User: I want to learn what improves a small designed binder against one protein. What is the target?

Model: It is a DNA-binding transcriptional regulator of the ArsR family, a large group of bacterial gene regulators; the chain here may be one domain of it.

Target sequence: MTTTDQISGVFAALADPTRRAILARLARGEATVNELAAPFPISAQAVSKHLNVLEKAGLIVRTREAQWRRCRIEPAPLRDVASWVAQYRLLWEERYDTLGTYLDDLQKEQP

User: And this is the binder I start from, 83 residues long.

Starting binder: DKIEEPKEILQEFAAQVEILLLALYQRVKTEDEGKGAKKQLDKVQKAFDKAAKELKNPTSAEELKDVLKELKAIFRSLMKLLQ

Structure prediction before any mutation:
Amino acid sequence: MTTTDQISGVFAALADPTRRAILARLARGEATVNELAAPFPISAQAVSKHLNVLEKAGLIVRTREAQWRRCRIEPAPLRDVASWVAQYRLLWEERYDTLGTYLDDLQKEQP
Amino acid sequence: DKIEEPKEILQEFAAQVEILLLALYQRVKTEDEGKGAKKQLDKVQKAFDKAAKELKNPTSAEELKDVLKELKAIFRSLMKLLQ
């Protein structure tokens, strides 16, 4: 039962494209807040707020060294999401097929 | 705006595909699977980057259909890798 709650939390935390980009960077290796902020047009303070959301979702772990505040990705919640999607693959495929039909209809109305 | 709702749904799909891609990279990294799996993921990542770029400022249903087609192909590739 808690697996579904964890999956919802992951999707909610990753609804924001900046948080997805931060997590993608961490997938390549751990980083400090300053290193994470460097490629984005946002402040280190804004990155820290995103990291709080990711940490609450279980997607990252932060070290508490006084000088070293490094973040690393936590792979288990991502693995759980992937397994869940695979279990319901046909429902996902039907959803985007329905979108395709809708777009076909729009294209016919606006040649 | 007639394409705004389908654009939002498609952005949702793209976010979900991006999450799956992240998950598979982590699985390949932690399981130390062969370089073939990583090479396949790199191809899928490249295709996803193209689709995501096209989705930033779509102007027509045709552009959204093209992105959807790309994302469907990516999703199927990711499902094969999960098996």
């Amino acid at each position: 039962m808690t697996t579904t709650d964890q999956i919802s939390g992951v999707f909610a935390a990753l609804a924001d494209p900046t948080r997805r980009a931060i997590l993608a960077r961490l997938a390549r290796g751990e980083a400090t807040v300053n290193e994470l902020a460097a490629p984005f047009p946002i402040s280190a303070q804004a990155v820290s707020k995103h990291l709080n959301v990711l940490e609450k979702a279980g997607l990252i772990v932060r070290t508490r060294e006084a000088q070293w505040r490094r973040c690393r990705i936590e792979p288990a919640p991502l693995r759980d999401v992937a397994s869940w999607v695979a279990q319901y693959r046909l429902l996902w495929e039907e959803r985007y097929d329905t979108l395709g039909t809708y777009l076909d209809d729009l294209q016919k109305e606006q040649p | 705006d007639k394409i705004e709702e389908p654009k939002e749904i498609l952005q949702e799909f793209a976010a979900q595909v991006e999450i799956l891609l992240l998950a598979l990279y982590q699985r390949v990294k932690t399981e130390d699977e062969g370089k073939g799996a990583k090479k396949q993921l790199d191809k899928v990542q490249k295709a996803f980057d193209k689709a995501a770029k096209e989705l930033k400022n779509p102007t027509s249903a045709e552009e959204l259909k093209d992105v959807l087609k790309e994302l469907k192909a990516i999703f199927r590739s990711l499902m094969k890798l999960l098996q």

Where does it sit?

Model: On a largely helical surface. One part runs from the target's Phe11 to Arg28, the other along its long late helix, from Leu78 to Glu109. Greasy residues such as Leu99 and Leu103 alternate with charged ones such as Arg20, Glu93, Arg95 and Asp97. The binder covers this with its helices 1 and 3. Structures and binding changes alike are a computational model's predictions, not observations. Each trial is compared with the parent, the best design at that point.

User: First trial: A15T/L22I/K72R. Ala15 and Leu22 are on helix 1, Lys72 on helix 3. How does the binder compare with the parent?

Model: It is predicted to bind far better, so it becomes the parent. Thr15 still touches the target's Arg20, and Ile22 keeps Leu22's contacts with Leu23 and Ala24. Lys72 pairs with the target's Asp97; Arg72 pairs with both Asp97 and Glu93. That extra charge pairing probably helps, but the three replacements come together, so none can take the credit.

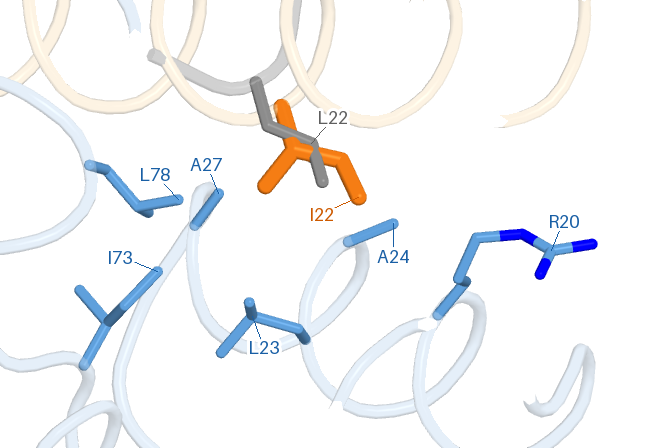
Close-up of L22I, with the old side chain gray, the new one orange and the target's Arg20, Leu23, Ala24, Ala27, Ile73 and Leu78 blue. Each close-up shows one of several predicted models, with close polar atoms joined by dashes; only those that persist from model to model count as bonds in the text.

User: Next, K2V/M79L, in the leading loop and near the end of helix 3. Does this variant still hold onto the target as well?

Model: Yes, about equally well by prediction, and the parent stays. Lys2 only grazes the target's Tyr102 and Leu106, and Val2 does little more. Met79 packs against Val85, Ala86 and Arg89; Leu79 keeps the last two. One greasy side chain probably stands in for another here.

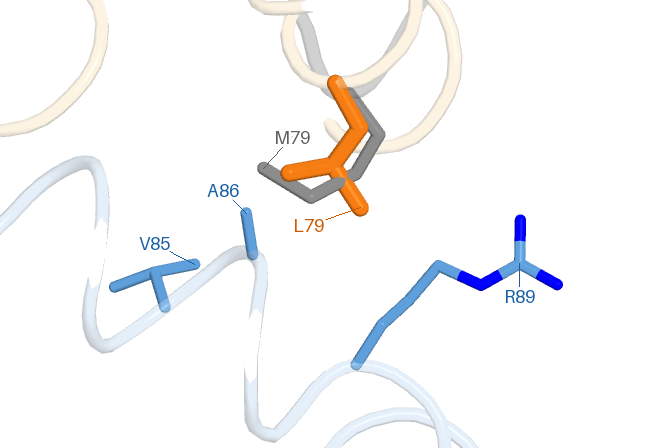
Close-up of M79L beside the target's Val85, Ala86 and Arg89.

User: Could K2T/I19E/K29F boost the binder's avidity? Ile19 and Lys29 are both on helix 1.

Model: No, it is predicted to bind far worse, and the parent is kept. In the parent, Ile19 packs against the target's Phe11 and Leu14, while Lys29 lies on Arg28. The variant's pose is too uncertain to read new contacts from. A charged Glu19 facing two greasy residues is a likely problem, though this trial can't separate it from the other two replacements.

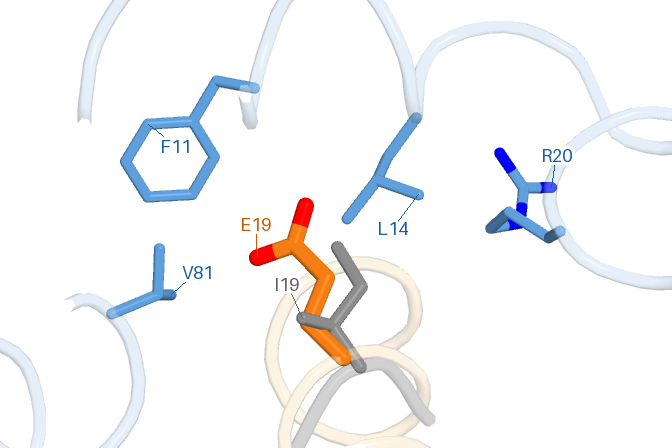
Close-up of I19E beside the target's Phe11, Leu14, Arg20 and Val81.

User: I'm tempted to drop M79L on its own. Would I miss a better binder?

Model: No, the model expects about the same binding, and the parent stays. Leu79 again keeps the target's Ala86 and Arg89 but not Val85. Arg72 gains a hydrogen bond to the backbone of Glu93, with no clear benefit overall.

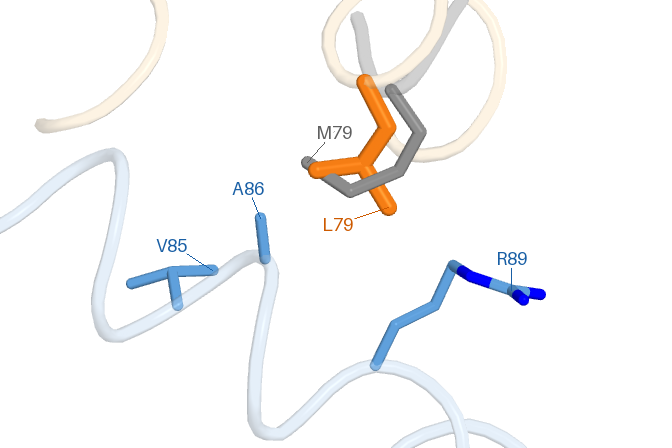
Close-up of M79L alone, with the target's Val85, Ala86 and Arg89.

User: A23Y puts a large aromatic ring in the middle of helix 1. How does that compare with the parent?

Model: It is predicted to bind better, and it becomes the new parent. Ala23 reaches only the target's Leu78; Tyr23 covers Leu78, Arg79 and Ala82. The larger side chain likely fills space that alanine leaves open. Nearby, Gln16 gains a hydrogen bond to Tyr96 but gives up its packing on Trp92.

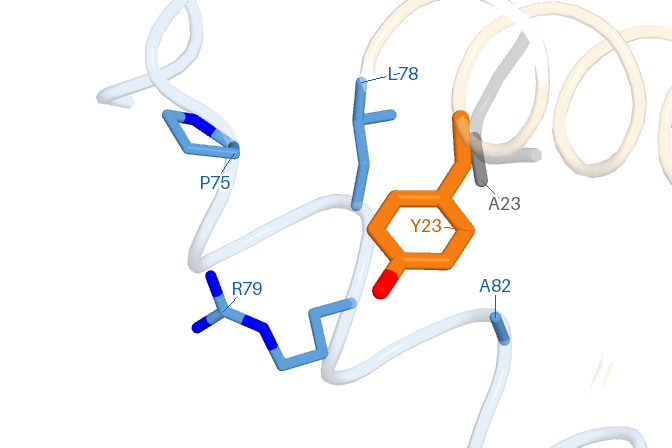
Close-up of A23Y beside the target's Pro75, Leu78, Arg79 and Ala82.

User: With Tyr23 in place, does L82V, near the end of helix 3, hold on as well?

Model: Just as well, according to the model, so the parent is unchanged. Leu82 rests on the target's Ala82, and the smaller Val82 does too. With such a small partner, the lost bulk probably matters little.

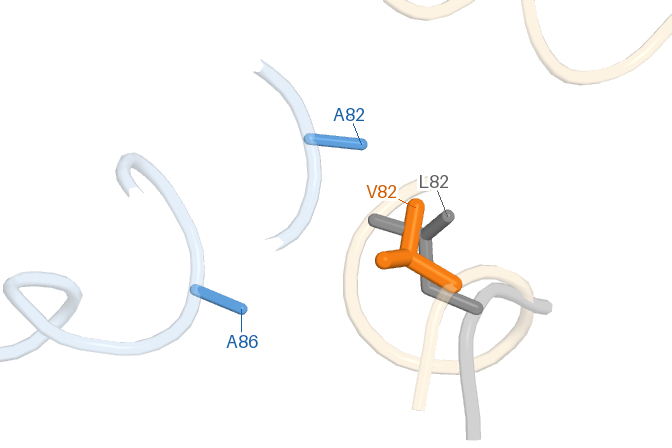
Close-up of L82V beside the target's Ala82 and Ala86.

User: Could Q26K/E62D/F75M boost avidity? That is one position on helix 1 and two on helix 3.

Model: Probably not; predicted binding stays level, and the parent is kept. Lys26 keeps Gln26's packing on the target's Ala27, Ile73 and Pro75. Asp62 gains a hydrogen bond to Gln107, which Glu62 only brushes. Met75 holds Val85 but loses Phe75's contacts with Arg89 and Trp92. Gains and losses may cancel, but the trial can't show that.

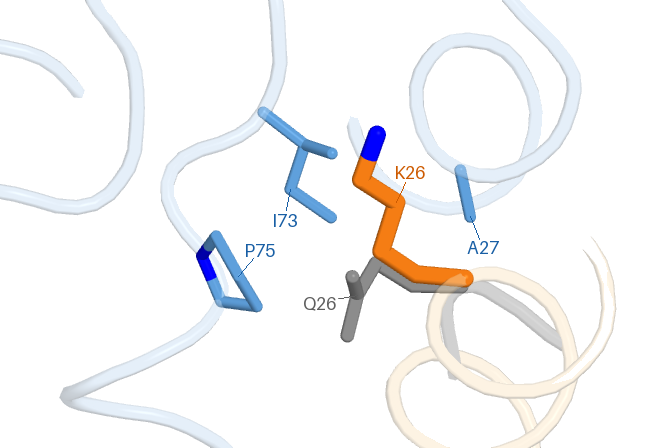
Close-up of Q26K beside the target's Ala27, Ile73 and Pro75.

User: Should I leave out E62D by itself, or would that miss a better binder?

Model: Nothing better is missed: the prediction is about the same, and the parent stays. Asp62 again packs on the target's Gln107 and hydrogen-bonds to it. That polar contact is probably worth little here.

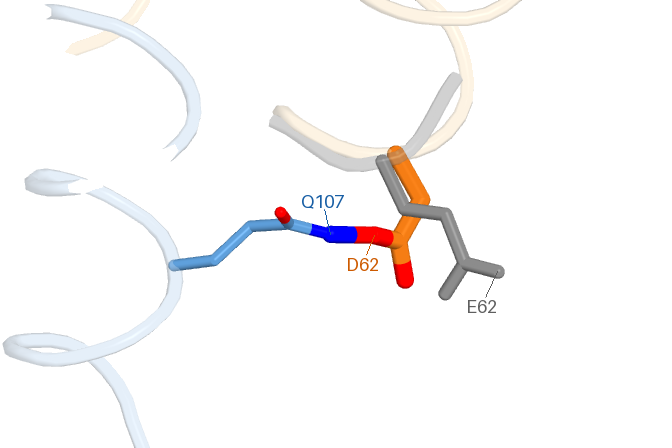
Close-up of E62D beside the target's Gln107.

User: Now F13L, on helix 1. How does it compare with the parent?

Model: It is predicted to bind comparably, so the parent remains. Phe13 packs against the target's Tyr96, and Leu13 still does. A greasy side chain seems to be enough here, without the ring.

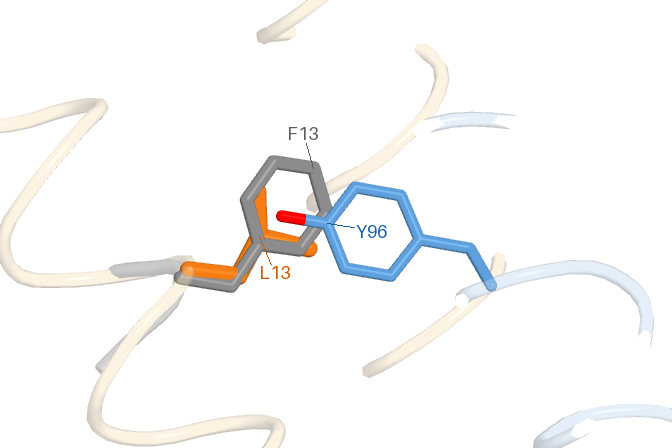
Close-up of F13L beside the target's Tyr96.

User: Does F13M/Q26G/L82F hold onto the target as well as before?

Model: No, it is predicted to hold on less well, and the parent is kept. Met13 stays on the target's Tyr96, and Phe82 even adds Ser83 and Ala86 to Ala82. Gly26, however, barely meets Ala27 and Pro75 and loses Ile73. Having no side chain there is a plausible cause, but the three replacements aren't separated.

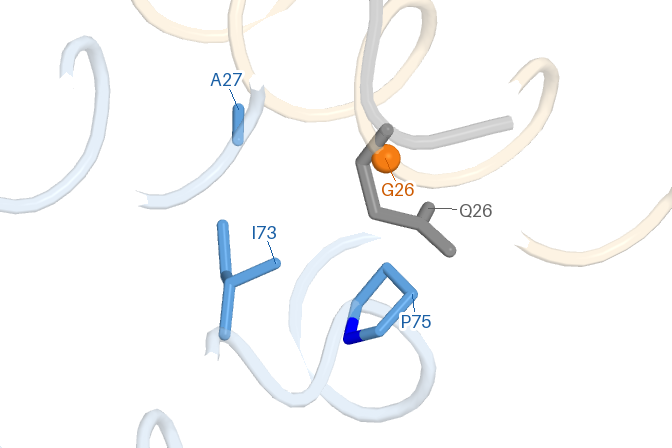
Close-up of Q26G beside the target's Ala27, Ile73 and Pro75.

User: Could K29Y, at the far end of helix 1, boost avidity?

Model: Likely not; the model puts it level with the parent, which stays. Lys29 packs on the target's Arg28 and Gly29. Tyr29 keeps Arg28, adding a hydrogen bond to it, but leaves Gly29. The exchange seems to be neutral.

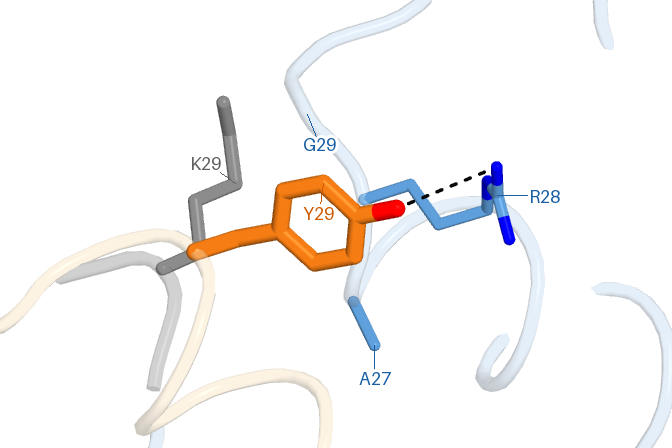
Close-up of K29Y beside the target's Ala27, Arg28 and Gly29.

User: I might drop I9V, near the start of helix 1. Would that be a mistake?

Model: No, its predicted binding is about the same, and the parent doesn't change. Ile9 and Val9 both pack on the target's Leu99. They are similar greasy side chains, so a level result is unsurprising.

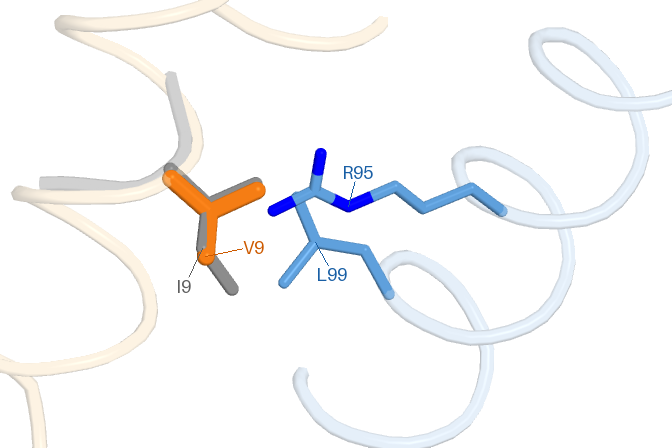
Close-up of I9V beside the target's Arg95 and Leu99.

User: K29E reverses the charge next to the target's Arg28. How does it compare?

Model: About equal to the parent in the predictions, so it isn't carried forward. Glu29 still packs on Arg28 but loses Gly29. Opposite charges might be expected to help, yet no salt bridge appears, and this position looks tolerant.

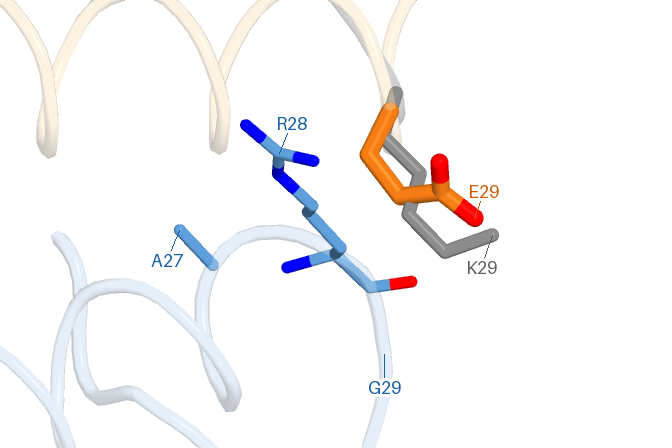
Close-up of K29E beside the target's Ala27, Arg28 and Gly29.

User: Does K2L/Y23V/E62Y keep its hold on the target?

Model: Less well, by prediction, and the parent stays. Leu2 still packs on the target's Leu106, and Tyr62 packs on Gln107. Val23 keeps Leu78 but loses Tyr23's contacts with Arg79 and Ala82. That loss of size is a likely contributor, given the gain from A23Y, but the other two replacements could also play a part.

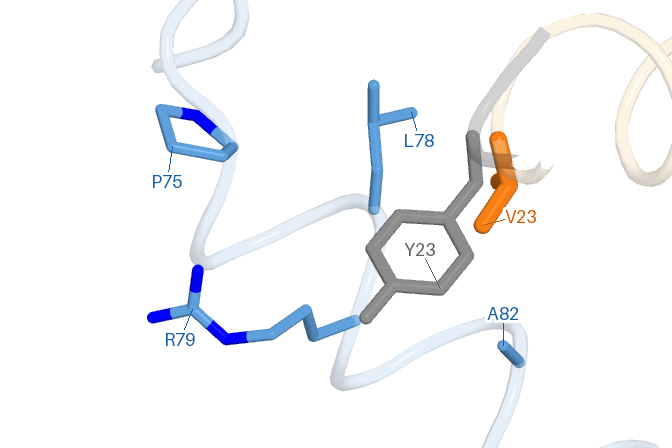
Close-up of Y23V beside the target's Pro75, Leu78, Arg79 and Ala82.

User: Could E18D/L82V boost avidity? Glu18 is on helix 1.

Model: No, predicted binding stays level, and the parent is kept. Asp18 preserves both the packing and the salt bridge with the target's Arg20. Val82 only grazes Ala82 and Ala86. Keeping the negative charge at 18 probably explains why the shorter side chain is tolerated.

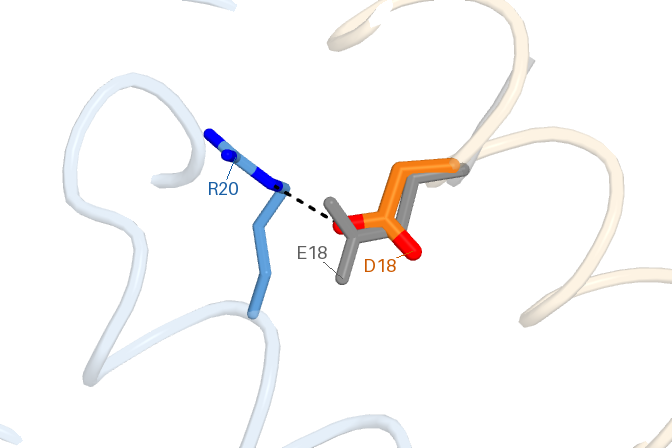
Close-up of E18D beside the target's Arg20.

User: Would dropping Y25V/M79L cost me a better binder? Tyr25 is on helix 1.

Model: No, the pair is predicted to bind about the same, leaving the parent in place. Tyr25 packs on the target's Arg28, whereas Val25 packs on Ala27 instead. Leu79 matches Met79's contacts with Ala86 and Arg89. Neither change appears to matter much.

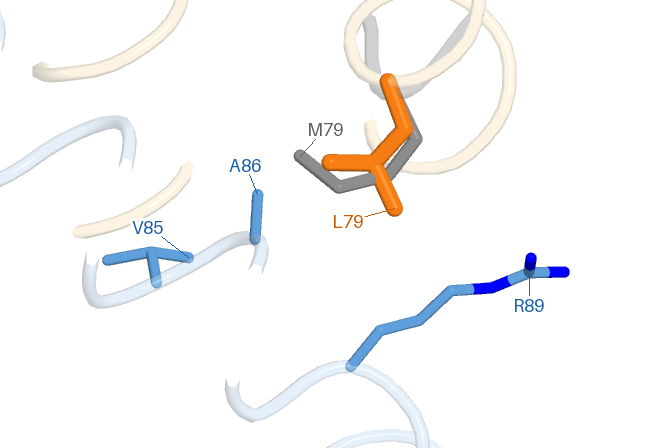
Close-up of M79L, tried with Y25V, beside the target's Val85, Ala86 and Arg89.

User: How does E18D/K29Q compare with the parent?

Model: It is expected to bind comparably, so the parent stands. Asp18 again keeps its salt bridge with the target's Arg20. Gln29 packs on Arg28 and hydrogen-bonds to its backbone, but gives up Gly29. The added polar contact brings no visible advantage.

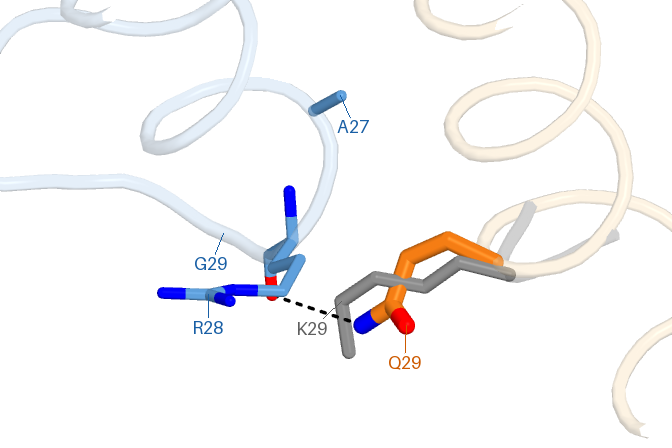
Close-up of K29Q beside the target's Ala27, Arg28 and Gly29.

User: Does E12D/Q26L, both on helix 1, hold on as well?

Model: Yes, about as well in the model, and the parent is unchanged. Glu12 forms a salt bridge with the target's Arg95, but the shorter Asp12 makes no steady contact. Leu26 keeps Gln26's packing on Ala27, Ile73 and Pro75. The Arg95 pairing may therefore add little, unless Leu26 is making up for its loss.

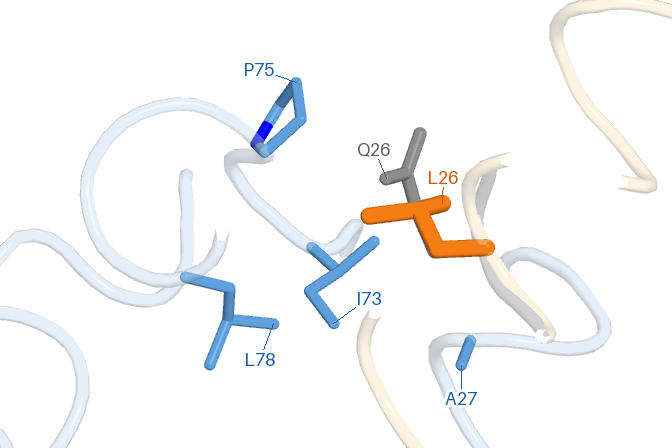
Close-up of Q26L beside the target's Ala27, Ile73, Pro75 and Leu78.

User: Could A61V/L68R boost avidity? Both are on helix 3, and the second swaps a greasy residue for a charged one.

Model: Yes, it is predicted to bind better, and it becomes the parent. Val61 extends Ala61's contact with the target's Leu106 to Leu103 and Gln107. Leu68 packs on Tyr96 and Leu99; Arg68 keeps both, adds Gly100 and Leu103, and hydrogen-bonds to the backbone of Tyr96. Arginine's length probably lets it pack and bond at once, but the two replacements aren't tested apart.

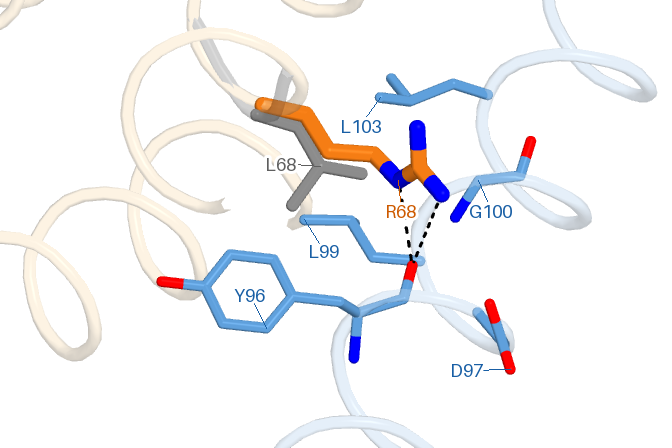
Close-up of L68R beside the target's Tyr96, Asp97, Leu99, Gly100 and Leu103.

User: So which design finishes best?

Model: This last one, carrying A15T, L22I, A23Y, A61V, L68R and K72R. It is predicted to bind far better than the starting binder.

Final binder: DKIEEPKEILQEFATQVEILLIYLYQRVKTEDEGKGAKKQLDKVQKAFDKAAKELKNPTSVEELKDVRKELRAIFRSLMKLLQ

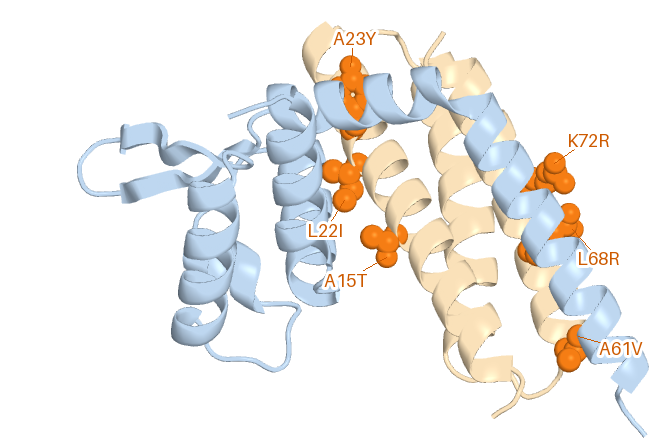
The whole final complex, with the target pale blue, the binder pale orange and the side chains that differ from the start shown as orange spheres.

User: What does this target want from a binder?

Model: The predictions favor two helices that pair greasy packing with well-placed charge.

On helix 1, position 23 has the clearest lesson: a large aromatic Tyr, tested alone, improves on Ala over the target's Leu78, Arg79 and Ala82. Position 19 faces Phe11 and Leu14, so a greasy residue is the sensible choice; Glu there belongs to the worst trial, though in company. Positions 9 and 13 accept other greasy side chains against Leu99 and Tyr96. Position 18 should stay acidic to meet Arg20. Position 26 takes Gln, Lys or Leu, but Gly is best avoided, a caution drawn from a combined trial.

On helix 3, Arg at 72 suits the acidic Glu93 and Asp97, and Arg at 68 suits the stretch from Tyr96 to Leu103. Val at 61 adds packing near Leu106. All three come from combined trials, so their separate shares are unknown. Position 79 takes Met or Leu equally well.

Position 29 tolerates Lys, Tyr, Glu or Gln, so it is a poor place to look for gains. An extra hydrogen bond isn't enough by itself either: E62D and K29Y each add one and stay level. Whether any of these designs really binds remains unknown.